# Reshaping a minibinder against a STAS domain protein

The surface covered by this 94-residue minibinder was mostly helical, with exposed aliphatic side chains among polar and charged ones. It belonged to a STAS domain-containing protein from Trichlorobacter lovleyi, and the binder met it mainly through its second and fourth helices.

Target sequence: MTGQLELTGELTIGMAEELVTTLQKALQGNPQLHVDLTAVEQLDTAVAQILVATKLQAIQNATPLTFSCSPAVSQRLRTIGIQL

Starting binder: SKEEVKKALNLMIEFFKNLLKGKMKGEPSEIEKNAYKLQIEALEKIIKEGLFDKAEKIIKEFREKEKNVKKDDPEEKRKFMLEVVDKVFDAVFN

Co-folded model of the target and the binder:
């Protein structure tokens, strides 16, 4: 059973501590996790790095983690060289 | 100058190294450790690839705004540095 986490709006560095806490709890609480970013309109580079860090933690924990992204977020991630 | 920009980027790297050591806000979580390492790598990439022109604009703005940061407030200093680094990344990688 795949846990579901939906994030919305603009994700900025001002939310970084709350976002880390949310992602950490979701990873710990689910044997596999999907993070839905399709309703995220914008994210900054610091938030993108937190998402990569979360993927790295999931790999280390052997927890399957997938993301879905809006086209805008997908393009932003490609521009900064990040593949989730 | 390039030397001034490189010096500022190295200070940002040292800032993240101190965060990894737990010296500024205590022991980081595992996600935070991974994020700080990625941020160091990105700063090192800027230096290695000589991407100084875009970073210089942000660093000059940082010097002017630093005058308004409370010097005896470590939390304000940390938040200020995080914002500067984020703007440098956006300027260089976007």
């Amino acid at each position: 059973m795949t846990g579901q986490l939906e994030l919305t709006g603009e994700l900025t560095i001002g939310m970084a501590e709350e976002l880390v806490t949310t992602l950490q709890k979701a990873l710990q609480g689910n044997p596999q996790l999907h993070v839905d970013l399709t309703a995220v309109e914008q994210l900054d580079t610091a938030v993108a790095q937190i998402l990569v860090a979360t993927k790295l933690q999931a790999i280390q924990n052997a927890t399957p983690l997938t993301f879905s992204c809006s086209p805008a977020v997908s393009q932003r991630l490609r521009t900064i060289g990040i593949q989730l | 100058s390039k030397e001034e920009v490189k010096k500022a980027l190295n200070l940002m790297i040292e800032f993240f190294k101190n965060l990894l050591k737990g010296k500024m806000k205590g022991e980081p979580s595992e996600i935070e450790k991974n994020a700080y390492k990625l941020q160091i790598e990105a700063l090192e990439k800027i230096i290695k690839e000589g991407l100084f022109d875009k970073a210089e604009k942000i660093i000059k703005e940082f010097r002017e705004k630093e005058k308004n940061v409370k010097k005896d407030d470590p939390e304000e200093k940390r938040k200020f540095m995080l914002e500067v680094v984020d703007k440098v990344f956006d300027a260089v990688f976007n």

Each variant was compared with its parent, the best design up to that point. Every structure, gain, loss and neutral effect described here was computed rather than measured.

## Helix 4 and the target's loop aspartate

The predicted affinity for D86N was improved. The binder's Asp86 had sat close to target Asp44, pairing like charges. Asn86 hydrogen-bonded to Asp44 instead, while keeping the packing on target Ile13 and Ala46 and the bond to the Ala46 backbone. Replacing a carboxylate with a similarly sized amide probably eased repulsion in this setting. The variant became the parent.

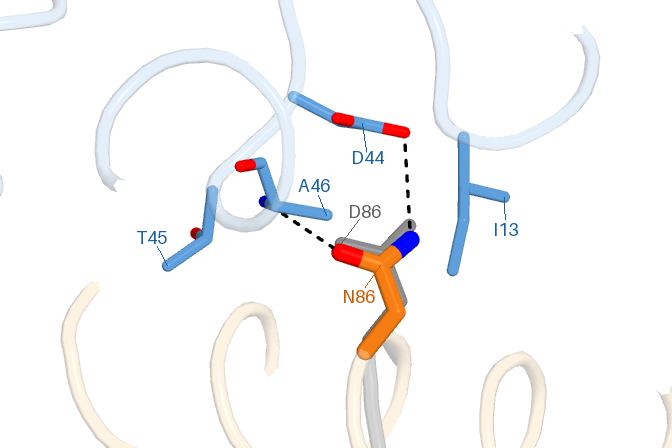
D86N beside target Ile13, Asp44 and Ala46, with the old side chain gray, the new one orange and target residues blue. These views use one predicted model apiece and draw its polar contacts as dashes; some don't hold up in repeat predictions, and the text doesn't count them.

Set against that parent, N86D+F93Y underperformed in the prediction. Restoring the binder's Asp86 traded the hydrogen bond to target Asp44 for a like-charge approach and lost the packing on Ile13 and Ala46. Binder Phe93 had only grazed target Thr79 and Ile80, and Tyr93 grazed Thr79 alone. Either change could have been responsible.

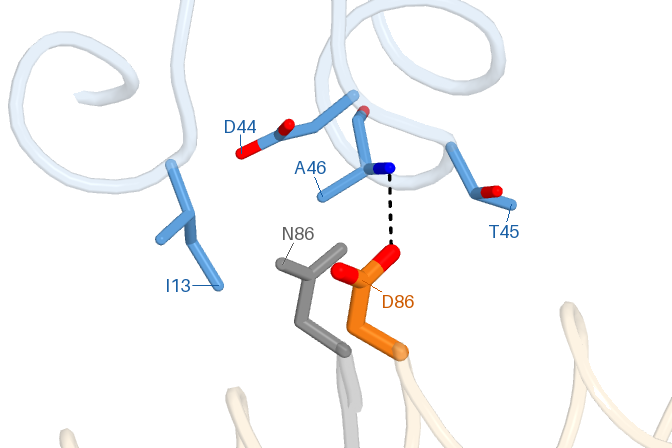
N86D with target Ile13, Asp44, Thr45 and Ala46.

## Helix 2 and its surroundings

E32K appeared to impair predicted binding severely. Glu32, on binder helix 2, had rested against target Val20, and with lysine there the binder could not be placed reliably. Charge reversal may have mattered, but that packing contact did not explain so large a loss.

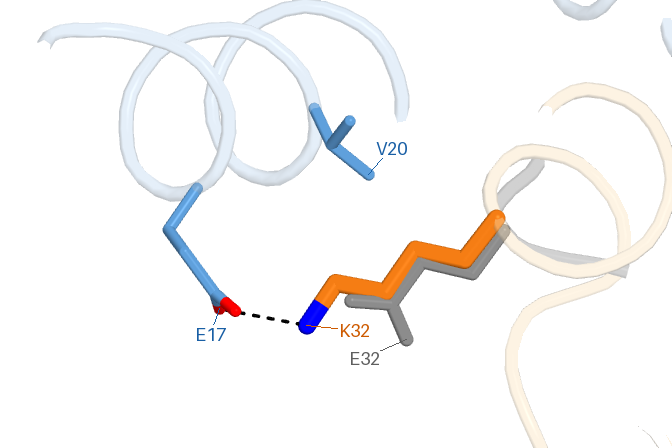
E32K near target Glu17 and Val20.

The N34K+E83Y variant was predicted to gain affinity. The binder's Asn34 had packed against target Ala53 and Leu56 and hydrogen-bonded to Gln57 and the Ala53 backbone. The longer Lys34 gave up the backbone bond, but extended its packing to Gln57 and bonded to both Gln57 and Gln60. Binder position 83 only brushed target Ile13 before and after, while Asn86 lost its packing there. The contacts pointed toward lysine without isolating its contribution, and both changes were carried forward.

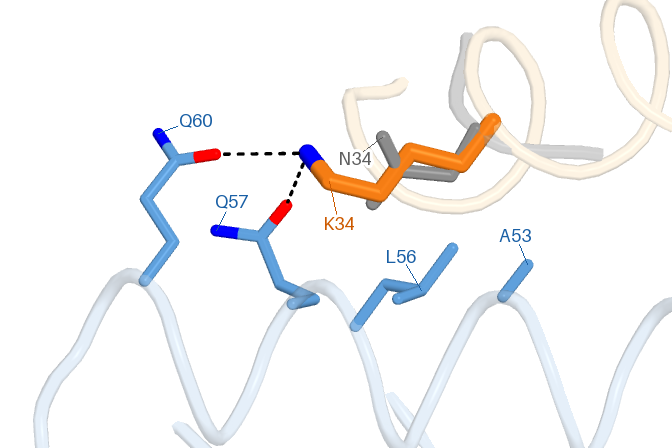
N34K with target Ala53, Leu56, Gln57 and Gln60.

The K25E+A35E+L38I+F93I changes seemed to hurt modelled binding badly, leaving no trustworthy arrangement of the complex. The binder's loop residue Lys25 had formed a salt bridge with target Glu17, which glutamate would be expected to repel. Binder Ala35 had lain at the edge of target Gln49, Ile50 and Ala53, a possibly awkward place for a charge. Binder Leu38 had packed against target Val52 and Ala53, whereas Phe93 was marginal. No single change could be blamed.

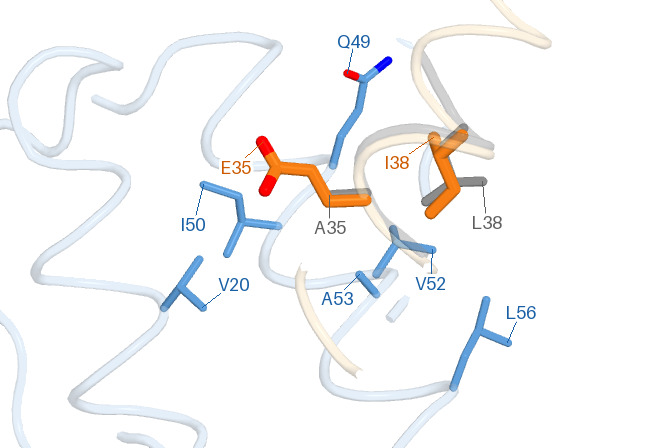
L38I and A35E amid target Gln49, Ile50, Val52 and Ala53.

## Along the contact faces of helices 2 and 4

For F89V, computed affinity was essentially unaltered, and the parent stayed. Phe89, on binder helix 4, had leaned on target Thr45, which the smaller valine hardly reached. Elsewhere, binder Asn86 regained target Ile13 and binder Leu38 lost target Ala53. The aromatic ring seemed dispensable.

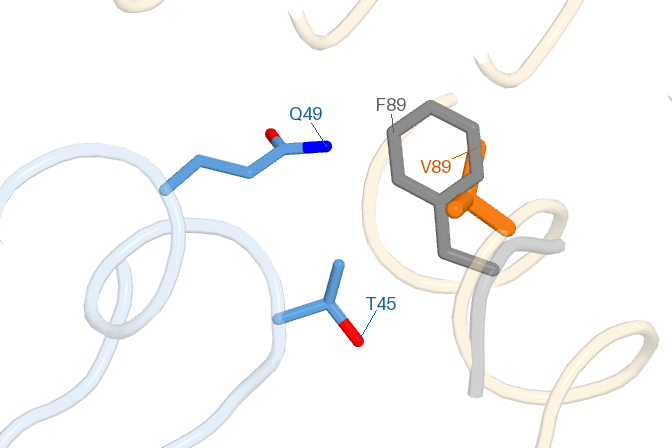
F89V beside target Thr45 and Gln49.

K34L fell short of the parent in predicted binding. Leucine preserved the packing on target Ala53, Leu56 and Gln57, but its hydrocarbon side chain could not hydrogen-bond to Gln57 or Gln60. This suggested that the amino tip of binder Lys34 supplied something that packing alone could not.

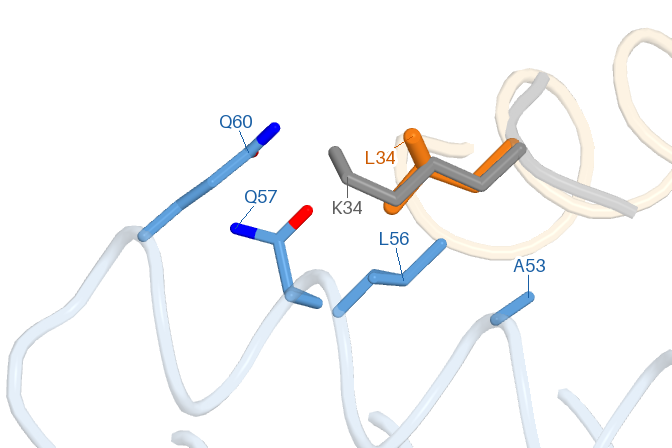
K34L against target Ala53, Leu56, Gln57 and Gln60.

F93V appeared to have little effect on computed binding and was not kept. The binder's Phe93 had merely skimmed target Thr79 and Ile80, and valine still skimmed Thr79, so there was probably little to lose.

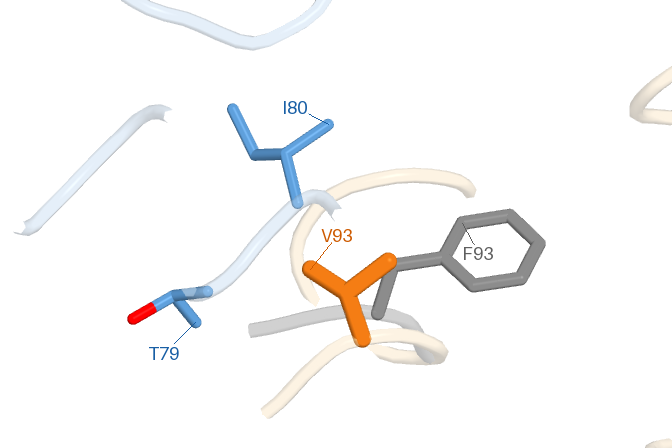
F93V near target Thr79 and Ile80.

The Q39R variant was expected to gain affinity. On binder helix 2, Gln39 had hydrogen-bonded to target Gln49. Arg39 kept that bond, packed against Gln49 and also bonded to the backbone of target Ala46. Arginine is long and ends in a group rich in hydrogen-bond donors, which plausibly let it reach a new partner without releasing the old one. This variant became the parent.

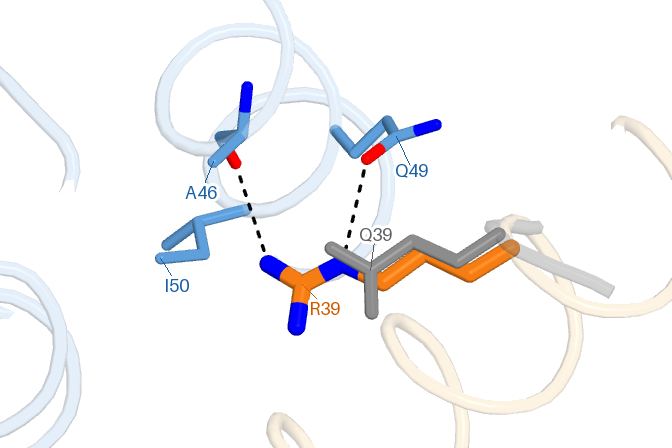
Q39R with target Ala46, Gln49 and Ile50.

The K34T change seemed to hurt predicted affinity. Threonine still lay against target Ala53 and Leu56, but lost lysine's packing on Gln57 and its bonds to Gln57 and Gln60. Together with the leucine result, this implied that binder position 34 benefited from both reach and a polar end.

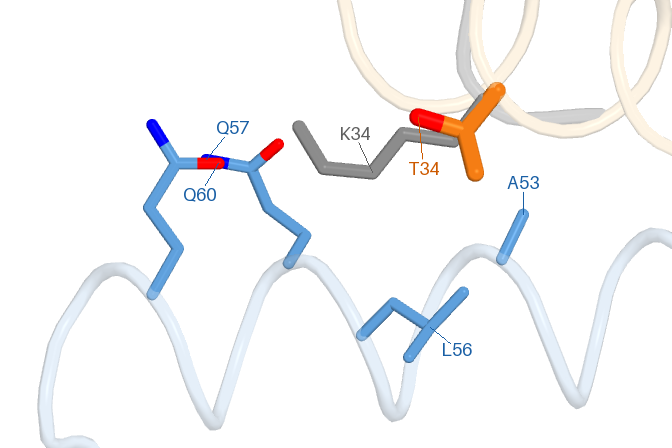
K34T facing target Ala53, Leu56, Gln57 and Gln60.

For N86D alone, modelled affinity was about unchanged, and Asn86 was retained. Aspartate again replaced the hydrogen bond to target Asp44 with a like-charge approach, but it added packing on Ile13 and Asp44, while binder Ala35 settled against target Ile50. That packing may have offset the repulsion. The earlier advantage of asparagine thus seemed to depend on the surrounding sequence.

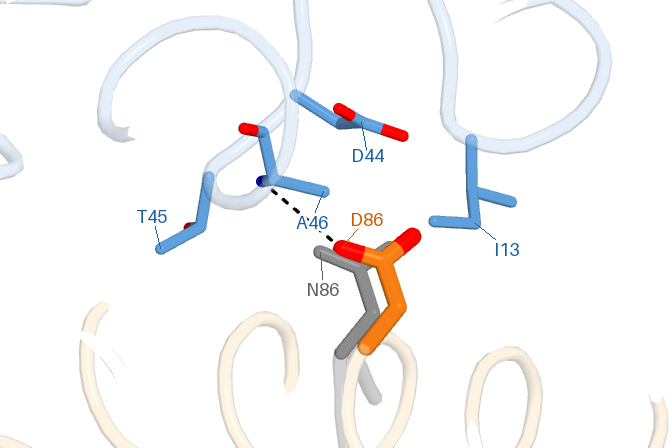
N86D alongside target Ile13, Asp44, Thr45 and Ala46.

A35L+F89M roughly matched the parent in the prediction and was set aside. Binder Leu35 packed against target Gln49 and Ile50, which alanine had scarcely reached, and Met89 preserved phenylalanine's contacts with target Thr45 and Gln49. Binder Ser29 gained a hydrogen bond to target Gln24, and Asn86 regained target Ile13. However, binder Ile31, Glu32 and Arg39 lost packing on target Leu23, Val20 and Gln49, respectively. The added bulk may have redistributed contact without improving the fit.

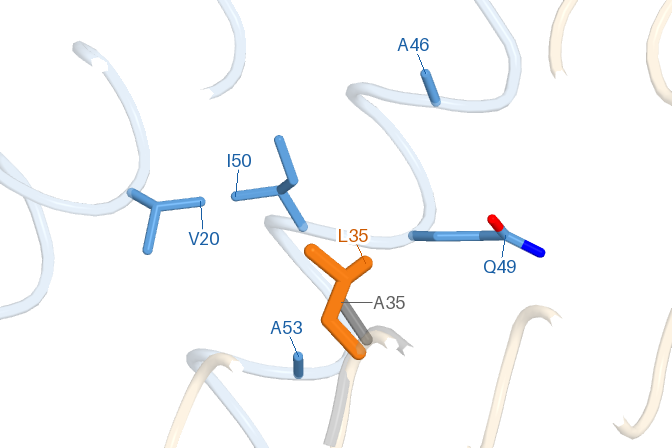
A35L among target Val20, Ala46, Gln49, Ile50 and Ala53.

## The rim and the binder's C-terminus

N10E+N18E+K77Y+N94S appeared to improve predicted binding, and all four changes entered the parent. Binder positions 10 and 18 on helix 1 and 77 on helix 4 made no lasting contact with the target before or after. The terminal Asn94 had only brushed target Thr45, Arg76, Thr79 and Ile80, and serine brushed just Thr79. Binder Asn86 recovered its packing on target Ile13, but the contacts offered no clear explanation for the gain.

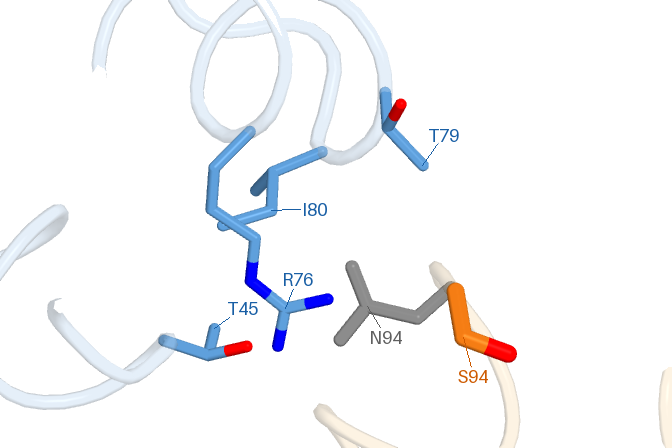
N94S near target Thr45, Arg76, Thr79 and Ile80.

The Y83F variant was predicted to keep about the parent's affinity and was not adopted. Either ring on binder helix 4 made only glancing contact with target Ile13, so the tyrosine hydroxyl probably contributed little.

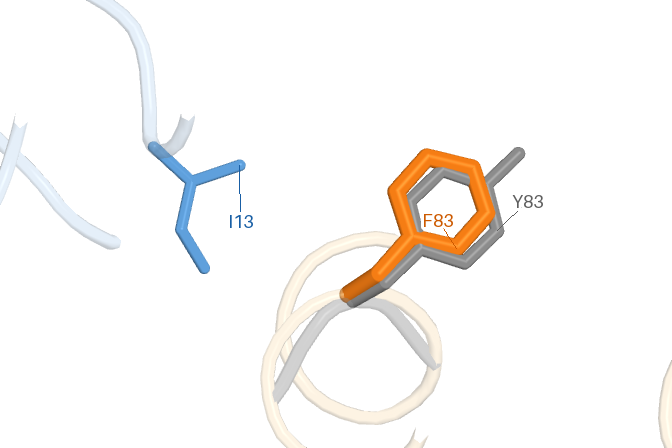
Y83F beside target Ile13.

## The central patch and the scaffold behind it

The L38M change seemed to hurt computed binding. The binder's Leu38 had covered target Val52 and Ala53, whereas methionine kept Val52 and exchanged Ala53 for Gln49. Branched leucine may have fitted this small nonpolar patch better than a more flexible, unbranched chain.

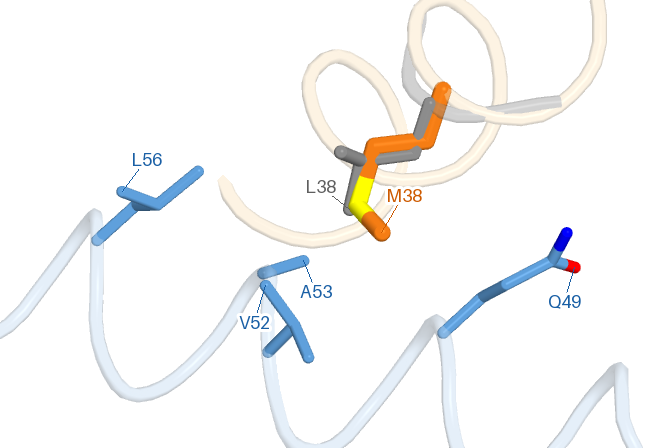
L38M with target Gln49, Val52, Ala53 and Leu56.

For E27P+I58G, predicted affinity was compromised. Neither binder position, 27 in a loop or 58 in helix 3, steadily touched the target in either form. Binder Leu82 gained packing on target Ile13, while binder Asp90 lost both its bond to the target's Thr45 backbone and its like-charge approach to Asp44. Proline restricts a backbone and glycine tends to destabilize helices, so an indirect effect on the fold was plausible, though the changes were not separated.

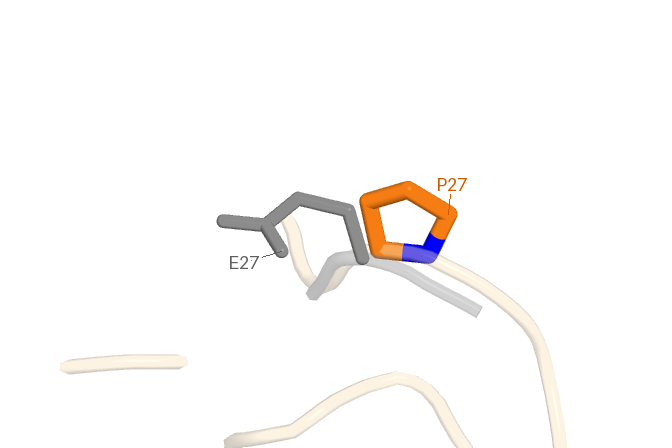
E27P, with no target residue near enough to be drawn.

## The assembled interface

The best design overall carried N10E+N18E+N34K+Q39R+K77Y+E83Y+D86N+N94S, and its predicted binding was far better than that of the starting binder.

Final binder: SKEEVKKALELMIEFFKELLKGKMKGEPSEIEKKAYKLRIEALEKIIKEGLFDKAEKIIKEFREKEKNVKKDDPEEYRKFMLYVVNKVFDAVFS

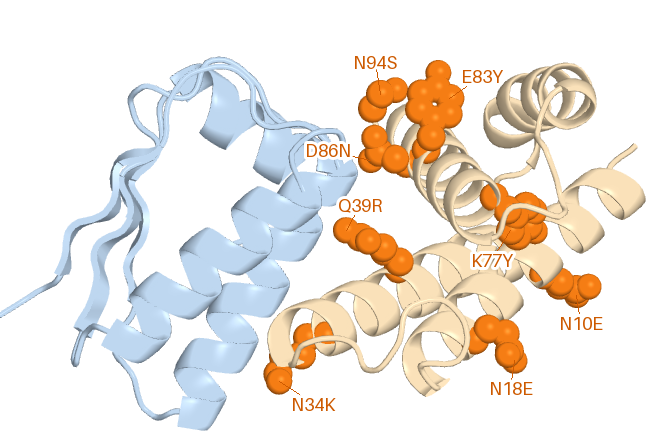
The whole final complex, with the target pale blue, the binder pale orange and side chains that differ from the start as orange spheres.

On binder helix 2, the predictions favored branched nonpolar residues alongside long hydrogen-bond donors. Ile31, never varied, lay across target Val20, Leu23, Gln24, Thr54 and Gln57, and Leu38 covered target Val52 and Ala53. Lys34 reached target Gln57 and Gln60, while Arg39 engaged target Gln49 and the Ala46 backbone.

On binder helix 4, they favored a neutral amide at position 86 opposite target Asp44, although aspartate did about as well in a later parent. Position 89 tolerated other hydrophobic residues, and position 93 did not need a ring. Salt bridges joined binder Lys25 and Arg78 to target Glu17, and binder Asp90 to target Arg76, though none was tested alone.

The predictions argued against lysine at binder position 32, leucine or threonine at 34, and methionine at 38. With less certainty, because these changes came in groups, they also discouraged acidic residues at 25 and 35, proline at 27 and glycine at 58.